The target is glucosamine-6-phosphate deaminase from Bacteria.

Target sequence: MRIIVVDNYEEMSKKAAAMVASQVILKPDSVLGLATGDTPIGMYKEIINIYKNQKMDFSKARTFNLDEYYGLNRENPQSYYYYMMNNLFNHVNIDKNNINIPNGMADNIEIECKEYERKIDKAGGIDLQILGIGVNGHIGFNEPNISFESETHLVNLNEKTIESNSRFFSSKEEVPTKAISVGIKSIIHSKKIILLACGSAKSDAVSKTINGKINPNIPASILQLHRDVVVIIDKEAASKLNLK

Starting binder sequence: METNEEIKKKVDKLKTNEDKLKYIFKKYGLNNDEKIEFYGDEEKREKLLKILEEYFLIESLDKKIIIK

The two are predicted to dock like this:
């Protein structure tokens, strides 16, 4: 595990974007595991800048997102499909047939989950996985006490997540209560992992992930066993690390 | 512990873009396998190096690289 401490969010975003760009230049048909949320937005903006300024080619790259809300269609602004199209995929020359996001509207969730894992395996597995981290140490929607043997699965959202999301919906009935998430087993099978965290709210989770015991109560703690993890964190997120 | 400025000075002393890229990749753990060849044309090496110099080797007050 390598830990890169940066001054701020912009530097984290630039370094992460440079790593993604390097991966695609070295292997044009790279399989990328992608995350949503607030943390990677700056990285996606910088990837687009590199794409435009350096004439990158994403036409052979494949992508697999970690998760999607159950019960949201693609056109919903709160879907992760919509997020990814707006923040990255519409701005680079990726082939739409190579974009993979869990289908939140699937009629049979068990089949959807198995099919998602089969597609990852058929692509040769994830070459580079981008991860954020939750304040409780979750990655994707793999919450505390998740099985480390989990693959892509349906998960119930916790009350804090539902409450936080409720401000984006017109009614309580529209708020997602479930998501489809790539599991811990599938994440740790990635060849290379980049973990991103920024701000003091992440400092406890980062400390437990890096210096704590490996246990299911801190899902990200399993990354200590992975052979190739780069952690890019600002000074605030690193504030509880002993980096002597 | 080296600053990005010190690292860039070391990179600038290397003779070839291939050697520069090998140094940066090893230093920052951008590849875990030292057997990865920077093969292809010099244009690809120049592009990679330009991206890394512009985006990765940016100035910072307290840059730390820790191997655990």
């Amino acid at each position: 595990m390598r830990i890169i401490v940066v001054d701020n969010y912009e530097e984290m975003s630039k370094k992460a974007a440079a790593m993604v760009a390097s991966q695609v230049i070295l292997k044009p048909d790279s399989v990328l595991g992608l995350a949503t949320g607030d943390t990677p937005i700056g990285m996606y903006k910088e990837i687009i800048n590199i794409y435009k300024n350096q004439k990158m080619d994403f036409s052979k790259a494949r992508t697999f997102n970690l998760d999607e809300y159950y019960g949201l269609n693609r056109e919903n602004p709160q879907s992760y499909y919509y997020y990814m199209m707006n923040n990255l995929f519409n701005h680079v020359n990726i082939d739409k047939n190579n974009i993979n996001i869990p289908n939140g509207m699937a009629d049979n969730i068990e089949i959807e989950c198995k099919e998602y894992e089969r597609k990852i395996d058929k692509a040769g597995g994830i070459d580079l996985q981008i991860l954020g981290i939750g304040v409780n140490g979750h990655i994707g929607f793999n919450e505390p006490n998740i099985s480390f043997e989990s693959e892509t699965h349906l998960v119930n959202l916790n009350e804090k997540t539902i409450e936080s999301n409720s401000r984006f919906f017109s009614s309580k009935e529209e708020v997602p209560t479930k998501a489809i998430s790539v599991g811990i087993k599938s994440i740790i099978h990635s060849k290379k992992i980049i973990l991103l965290a920024c701000g003091s709210a992440k400092s406890d989770a980062v400390s437990k992930t890096i210096n704590g015991k490996i246990n299911p109560n801190i899902p990200a703690s399993i990354l200590q066993l992975h052979r190739d993890v780069v952690v890019i964190i600002d000074k605030e997120a690193a504030s509880k690390l002993n980096l002597k | 512990m080296e600053t990005n400025e010190e690292i860039k000075k070391k990179v600038d002393k290397l003779k070839t873009n291939e050697d520069k890229l090998k140094y940066i990749f090893k230093k920052y753990g951008l590849n875990n396998d030292e057997k990865i060849e920077f093969y292809g044309d010099e244009e690809k090496r120049e592009k990679l190096l330009k991206i890394l110099e512009e985006y990765f080797l940016i100035e910072s007050l307290d840059k730390k690289i820790i191997i655990k």

Everything said here about structure and binding is the output of computation, and none of it has been measured.

Take the starting binder as the first parent. How would you characterise the binding outcome of I36L/I58T/I65L? Result: improved binding, by prediction, so all three substitutions are carried forward into a new parent. Binder residue 58 lies in the loop before the C-terminal strand, where Ile58 packed against the target's Glu11; Thr58 hydrogen-bonds to Glu11 instead. A polar side chain probably suits that acidic neighbour better than a greasy one. In the strand, residue 65 makes only light contact either way, with target Ile3 before and with Arg2, Ile3 and Ile4 after. Residue 36, in the third helix, has no lasting contact with the target in either version. Elsewhere, binder Lys68 gains a hydrogen bond to target Asn211, while binder Asn32 loses one to the backbone of Arg227. The three changes arrive together, so none can claim the gain.

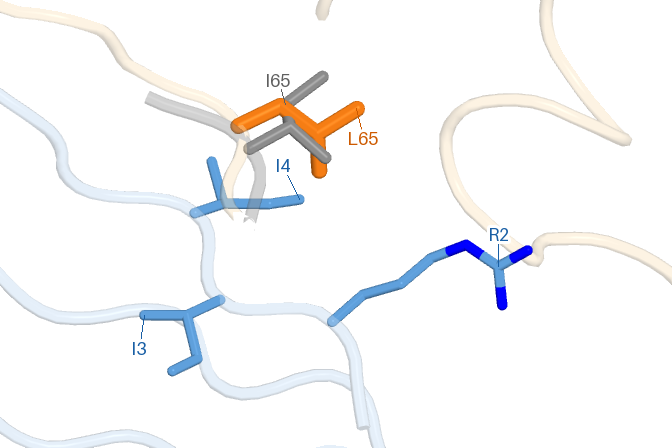
Close-up of I65L, with the old side chain in gray, the new one in orange and target residues Arg2, Ile3 and Ile4 in blue. The close-ups each come from a single predicted structure, whose polar contacts are dashed; the description keeps to bonds found in a majority of the models.

Now a single change at the start of the binder's strand. Is it true, as a colleague thinks, that the K63V design binds the target more poorly than the parent? Result: yes, the colleague's view matches the prediction, and the modelled loss is large. The parent stays as it was. Lys63 lightly touches a mixed patch of the target: Val5, Val6, Asp7, Glu11 and Lys15. With Val63, the model no longer settles on a reliable way for the two proteins to dock. Valine is uncharged, so one likely factor is that it has nothing to offer the charged residues in this patch.

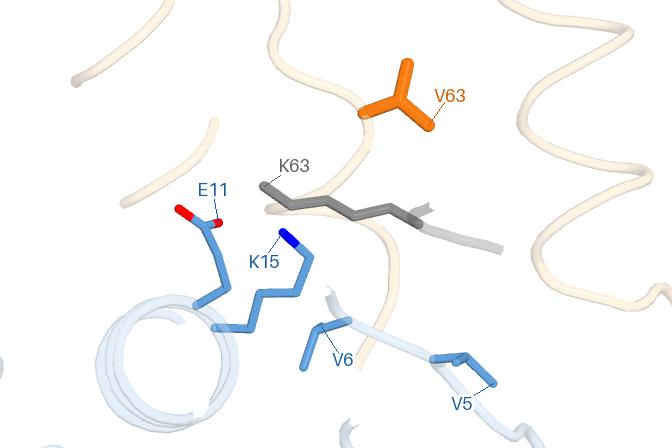
Close-up of K63V, the variant laid onto the earlier design's pose, with target residues Val5, Val6, Glu11 and Lys15.

Further along the same strand, would I66Q tighten or loosen the grip on the target? Result: it is predicted to loosen it, and the parent is kept. Ile66 pairs backbone to backbone with target Ile3, while its side chain packs on target Leu243. Gln66 holds neither contact steadily. The polar glutamine side chain is probably a poor partner for a greasy leucine.

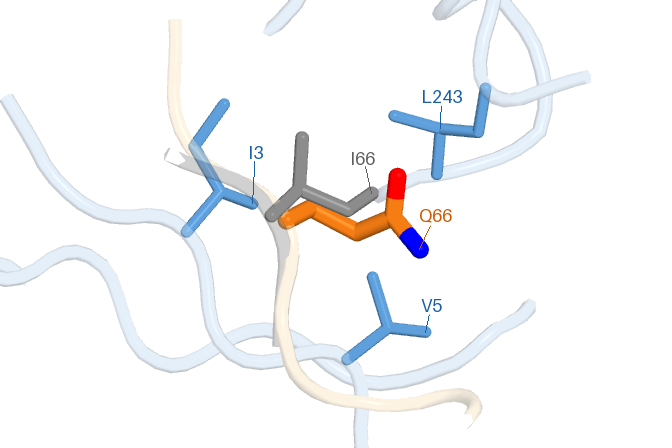
Close-up of I66Q, with target residues Ile3, Val5 and Leu243.

Consider next two neighbours near the end of the binder's fourth helix. Does Y55D/F56I impair binding of this binder to the target? Result: yes, binding is predicted to be far worse, and the parent remains. Tyr55 packs on target Lys14, Glu46 and Ile50. Phe56 packs on target Lys15, Ala18 and Met19, and its backbone hydrogen-bonds to Lys15. With both residues changed, no trustworthy docked arrangement comes out of the prediction. The pair gives up two aromatic rings at once, which probably costs much of the packing surface, but this design cannot say which loss matters more.

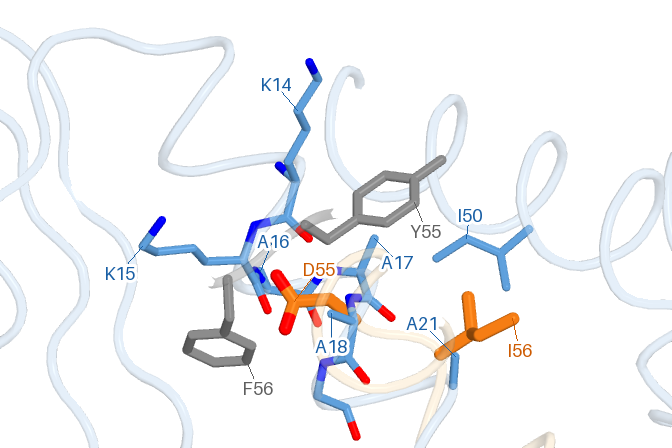
Close-up of Y55D/F56I, the variant laid onto the earlier design's pose, with target residues including Lys14, Lys15, Ala18, Met19 and Ile50.

Return to binder position 63, this time with the charge reversed. Could you assess whether K63E turns this binder into a better or a worse one? Result: a better binder, by prediction, and Glu63 is carried forward. Lys63 brushed past Val5, Val6, Asp7, Glu11 and Lys15 of the target. Glu63 packs on target Ile4 and Lys15 and forms a salt bridge with Lys15. The likely reason is charge: a negative side chain complements Lys15, whereas the old lysine carried the same charge as it.

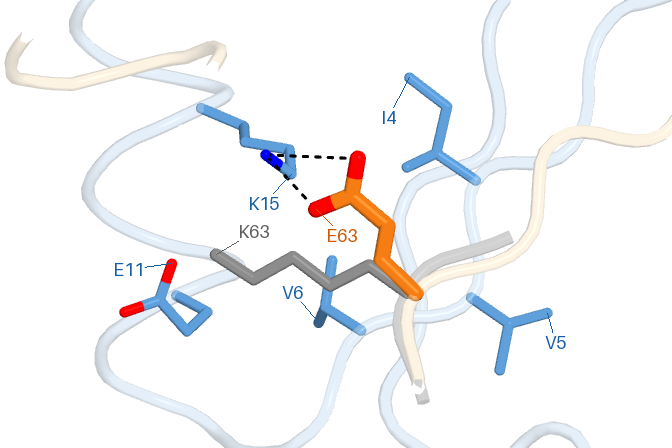
Close-up of K63E, with target residues Ile4, Val5, Val6, Glu11 and Lys15.

The next design alters the fourth helix and the strand together. Explain whether L52R/E63N/K64Q gains or loses affinity for the target compared with the parent. Result: it loses affinity, with a large predicted drop, so the parent stands. Leu52, on the helix, only grazes target Ala18 and Ser22. Glu63 supplies the salt bridge to Lys15, and Lys64 pairs backbone to backbone with target Val5. The model finds no dependable placement for the altered binder. Asparagine has no charge with which to keep the salt bridge, a plausible part of the loss, but the three substitutions are not separated.

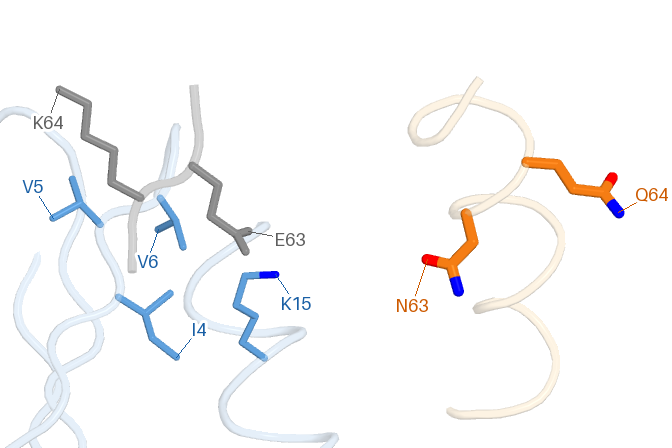
Close-up of E63N/K64Q, the variant laid onto the earlier design's pose, with target residues Ile4, Val5, Val6 and Lys15.

Stay on the fourth helix, where one side chain shrinks and another becomes aromatic. How would you characterise the binding outcome of L48V/L52F? Result: improved binding, as predicted, and both substitutions join the parent. Val48 keeps the packing that Leu48 had on target Ser22, Ile25 and Leu26. Phe52 now packs on Ser22, where Leu52 made only slight contact with Ala18 and Ser22. The bulkier ring may fill space against the target helix better. Away from the edits, binder Leu65 and Ile67 come to pack on target Arg2, while Lys26 loses a backbone hydrogen bond to Arg2 and Lys47 loses its packing on Ile25. The two substitutions share the credit.

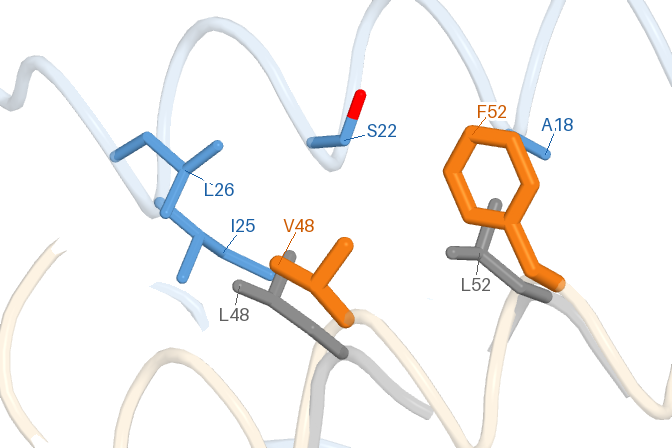
Close-up of L48V/L52F, with target residues Ala18, Ser22, Ile25 and Leu26.

Next come one helix position and the last two residues of the chain. Is a colleague right to think that the K47S/I67W/K68Y design binds the target more poorly than the parent? Result: yes, it is predicted to bind worse, and nothing is carried forward. Ser47 retains only a faint contact with target Ile25, where Lys47 also reached Gln54 and Lys55. Trp67 packs on Arg2, just as Ile67 did. Tyr68 even adds to what Lys68 had: it keeps the backbone pairing with Met1, the packing on Ile210 and the hydrogen bond to Asn211, then packs on Ile3 and Leu243 and hydrogen-bonds to the backbone of Asn242. The contacts therefore do not explain the loss.

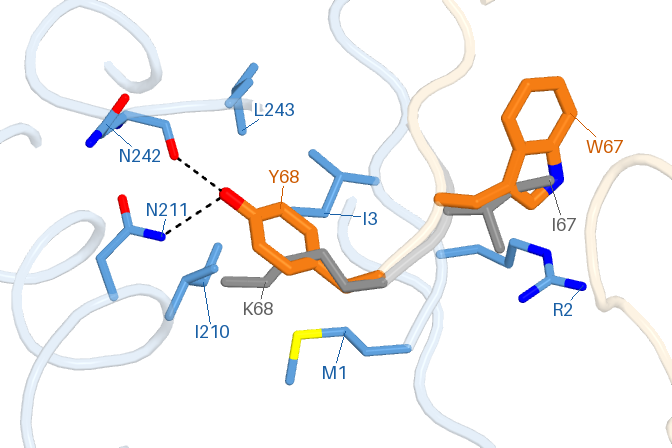
Close-up of I67W/K68Y, with target residues including Met1, Arg2, Ile3, Ile210, Asn211 and Leu243.

Look now at the loop just before the strand. Would D62S tighten or loosen the grip on the target? Result: neither, according to the prediction; the two designs come out about level, and the parent keeps Asp62. Asp62 barely meets target Asp7. Ser62 hydrogen-bonds to Asp7 and Lys235, and binder Asn32 picks up packing on target Asp228. These contacts look like gains, yet the predicted binding does not follow them, and nothing in the contacts says why.

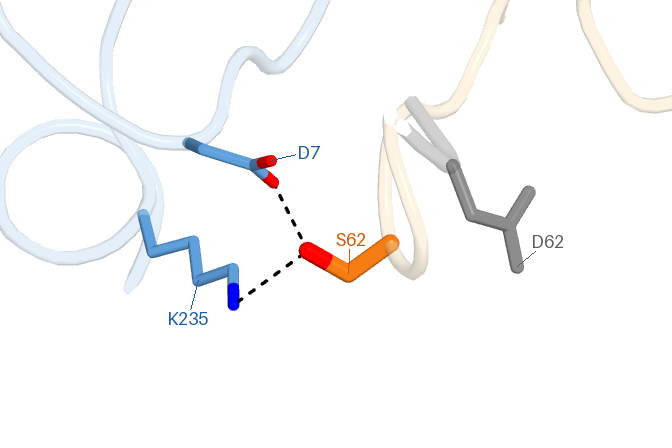
Close-up of D62S, with target residues Asp7 and Lys235.

Binder position 56 comes up again, this time alone. Does F56Q impair binding of this binder to the target? Result: yes, and the predicted damage is large, so the parent is unchanged. In this parent, Phe56 packs on target Ile4, Lys15, Ala18 and Met19, and its backbone hydrogen-bonds to Lys15. With Gln56, the model cannot place the binder with any confidence. Glutamine is polar and lacks an aromatic ring, so it probably cannot replace the packing. As the only change, this substitution ties the loss to position 56 itself.

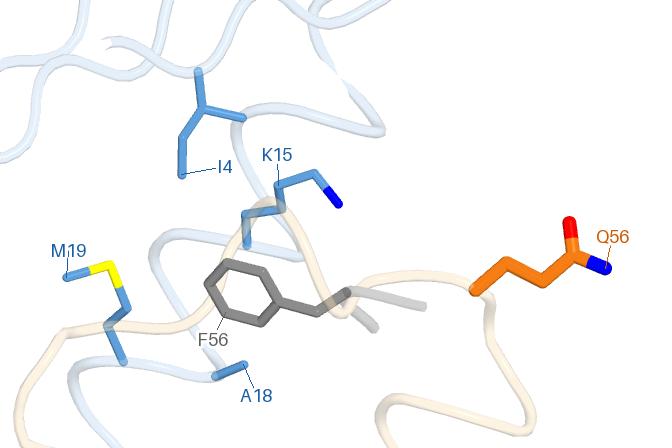
Close-up of F56Q, the variant laid onto the earlier design's pose, with target residues Ile4, Lys15, Ala18 and Met19.

At the end of the strand, could you assess whether I67R/K68P turns this binder into a better or a worse one? Result: a worse binder, by prediction, and the parent stays. Ile67 loses its packing on target Arg2 when it becomes arginine. Pro68 keeps none of what Lys68 had: backbone pairing with Met1, packing on Ile210 and a hydrogen bond to Asn211. The damage spreads, since the backbone pairings of binder Lys64 with Val5 and Ile66 with Ile3 disappear, as does Glu63's packing on Lys15. Lys26 regains a backbone hydrogen bond to Arg2. Proline lacks the backbone N–H that strands use for pairing, which may be part of the reason, though the two changes are not separated.

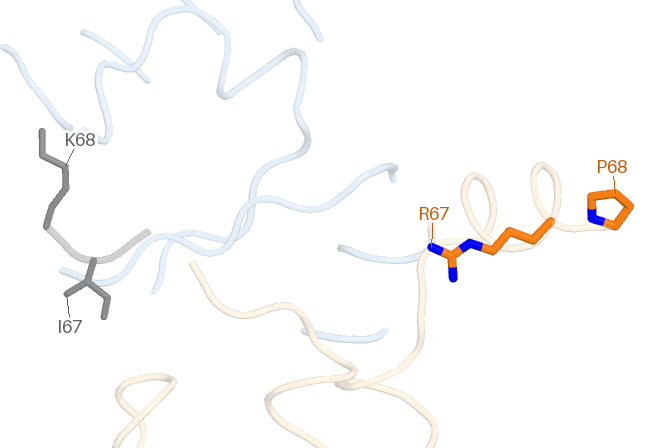
Close-up of I67R/K68P, the old binder laid onto the new pose, with no target residue close enough to be drawn.

Three positions on the fourth helix change next. Explain whether K47F/F52H/F56E gains or loses affinity for the target compared with the parent. Result: it loses affinity, and by a wide predicted margin, so the parent is retained. Lys47 lightly touches target Ile25, Gln54 and Lys55; Phe52 packs on Ser22; Phe56 covers Ile4, Lys15, Ala18 and Met19. No credible docked pose is predicted once all three change. Losing the ring at position 56 is a likely contributor, given how F56Q fared alone, but the other two remain untested by themselves.

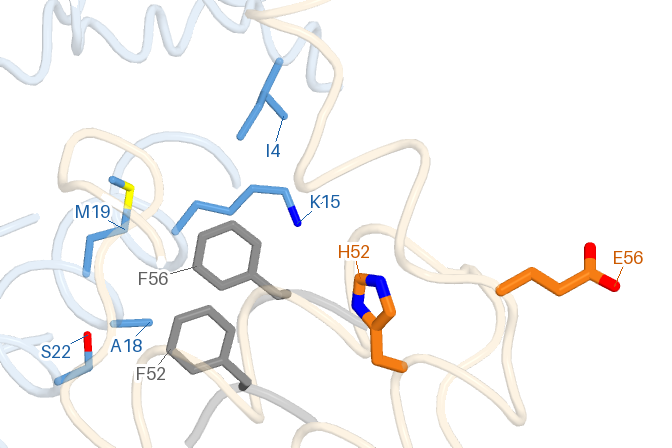
Close-up of F52H/F56E, the variant laid onto the earlier design's pose, with target residues Ile4, Lys15, Ala18, Met19 and Ser22.

Now two charged residues give way to greasy ones, one in the third helix and one in the strand. How would you characterise the binding outcome of D33L/K64V? Result: improved binding, by prediction, and both substitutions are carried forward. Residue 33 has no lasting contact with the target before or after. Lys64 paired its backbone with target Val5; Val64 instead lies lightly against Ile3 and Ile4, neighbours that a greasy side chain probably suits. The whole binder also shifts. Tyr28 now packs on Lys15, the backbone of Gly29 hydrogen-bonds to Arg2, and Leu30 packs on Val230. In exchange, Phe25 leaves Leu26, Lys27 loses its backbone hydrogen bond to Arg2, and Phe52 leaves Ser22. How much each substitution contributes is unknown.

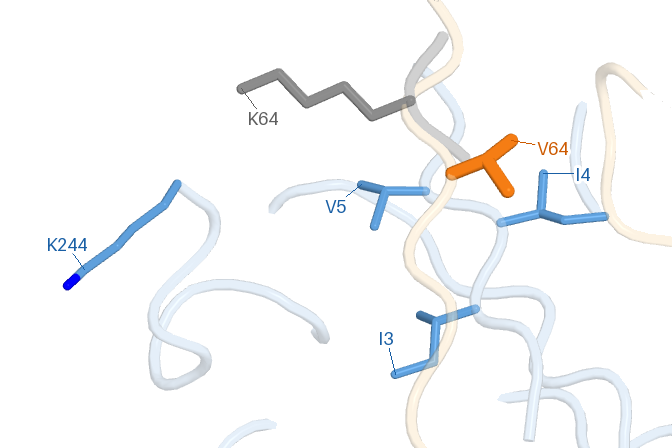
Close-up of K64V, with target residues Ile3, Ile4, Val5 and Lys244.

In the loop that leads into the strand, is it true, as a colleague thinks, that the S60I design binds the target more poorly than the parent? Result: yes, much more poorly in the prediction, and Ser60 stays. Its side chain hydrogen-bonds to the backbone of target Asp7, and it packs on Asp7 and Glu11. With Ile60, the modelled complex loses any reliable arrangement. Isoleucine's side chain cannot form a hydrogen bond, and that is probably what hurts here.

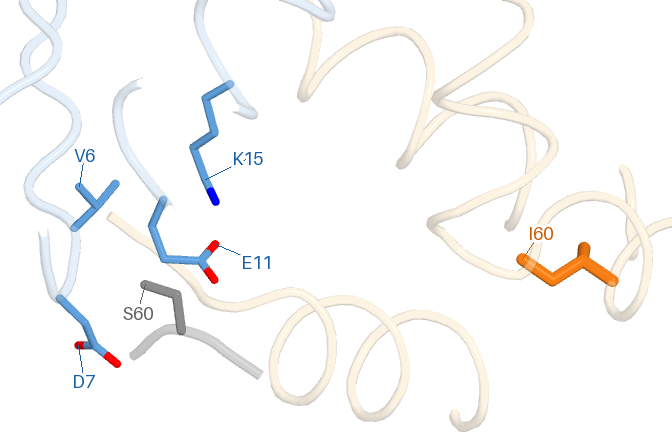
Close-up of S60I, the variant laid onto the earlier design's pose, with target residues Val6, Asp7, Glu11 and Lys15.

D62S returns, now on the shifted parent. Would it tighten or loosen the grip on the target? Result: it is predicted to loosen it severely, so the parent keeps Asp62. In this pose Asp62 forms a salt bridge with target Lys15, a contact it lacked when the same substitution made no difference. Ser62 only skims Val5, Val6 and Lys15. Tyr28 leaves Lys15, Leu30 leaves Val230, and Gly29's backbone hydrogen bond moves from Arg2 to Lys192. Lys26 gains a backbone hydrogen bond to Arg2, and Leu33 packs on Gln23. The loss of a negative charge opposite Lys15 is the likeliest cause.

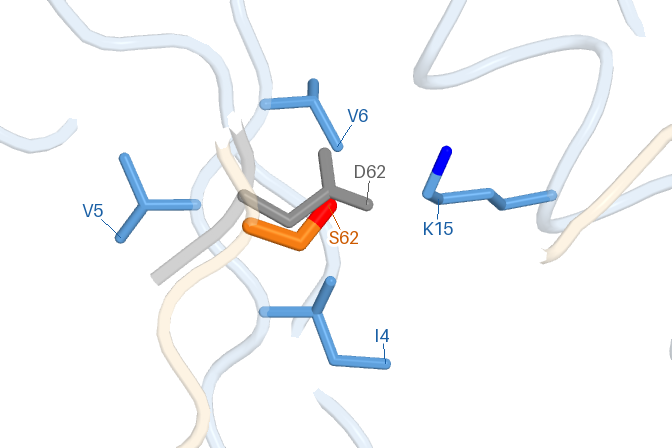
Close-up of D62S, with target residues Ile4, Val5, Val6 and Lys15.

The overall best is therefore the parent of that last comparison, which carries I36L, I58T, I65L, K63E, L48V, L52F, D33L and K64V, and is predicted to bind far better than the starting binder.

Final binder sequence: METNEEIKKKVDKLKTNEDKLKYIFKKYGLNNLEKLEFYGDEEKREKVLKIFEEYFLTESLDEVLIIK

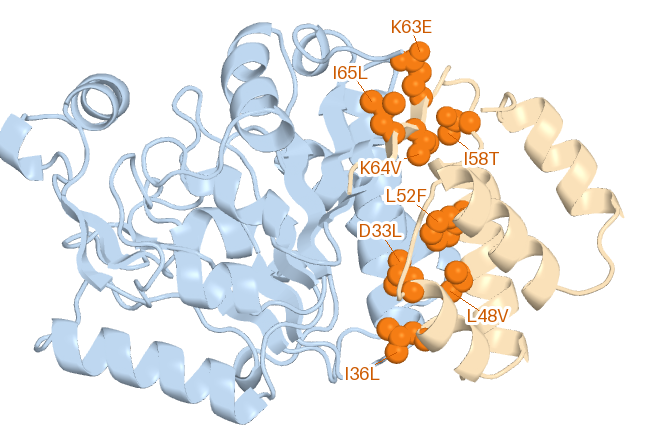
The whole final complex, with the target in pale blue, the binder in pale orange and the side chains that differ from the start as orange spheres.

What does this target want from a binder? On the fourth helix, the predictions favor a greasy and aromatic face. Val48 packs on Ser22, Ile25 and Leu26, Ile51 on Ala18, Ile50 and Gln54, and Tyr55 on Lys14, Glu46 and Ile50. Phe56 is the clearest case: glutamine alone was ruinous in the model, and isoleucine and glutamate fared no better in company. Phe52 arrived in a favorable pair, but its own worth is unproven.

In the loop before the strand, they favor small polar or acidic side chains: Thr58 for Glu11, Ser60 for the backbone of Asp7, and Asp62 for Lys15. Avoid a greasy residue at 60. The value of Asp62 depends on the pose, since serine was harmless there before the binder shifted and very costly afterwards.

At position 63, glutamate is favored over lysine, and valine is a poor choice. In the final pose Glu63 pairs through its backbone with Val5, while Asp62 holds Lys15. Leu65 and Ile67 likewise pair with Ile3 and Met1, so the strand needs residues that allow backbone pairing, with greasy side chains where it meets Ile3 and Leu243. A polar residue at 66 hurt before the shift, and proline at 68 is suspect, though it was tried only alongside another change. Finally, more contacts did not always mean stronger predicted binding, so a longer contact list is a hint and not a verdict.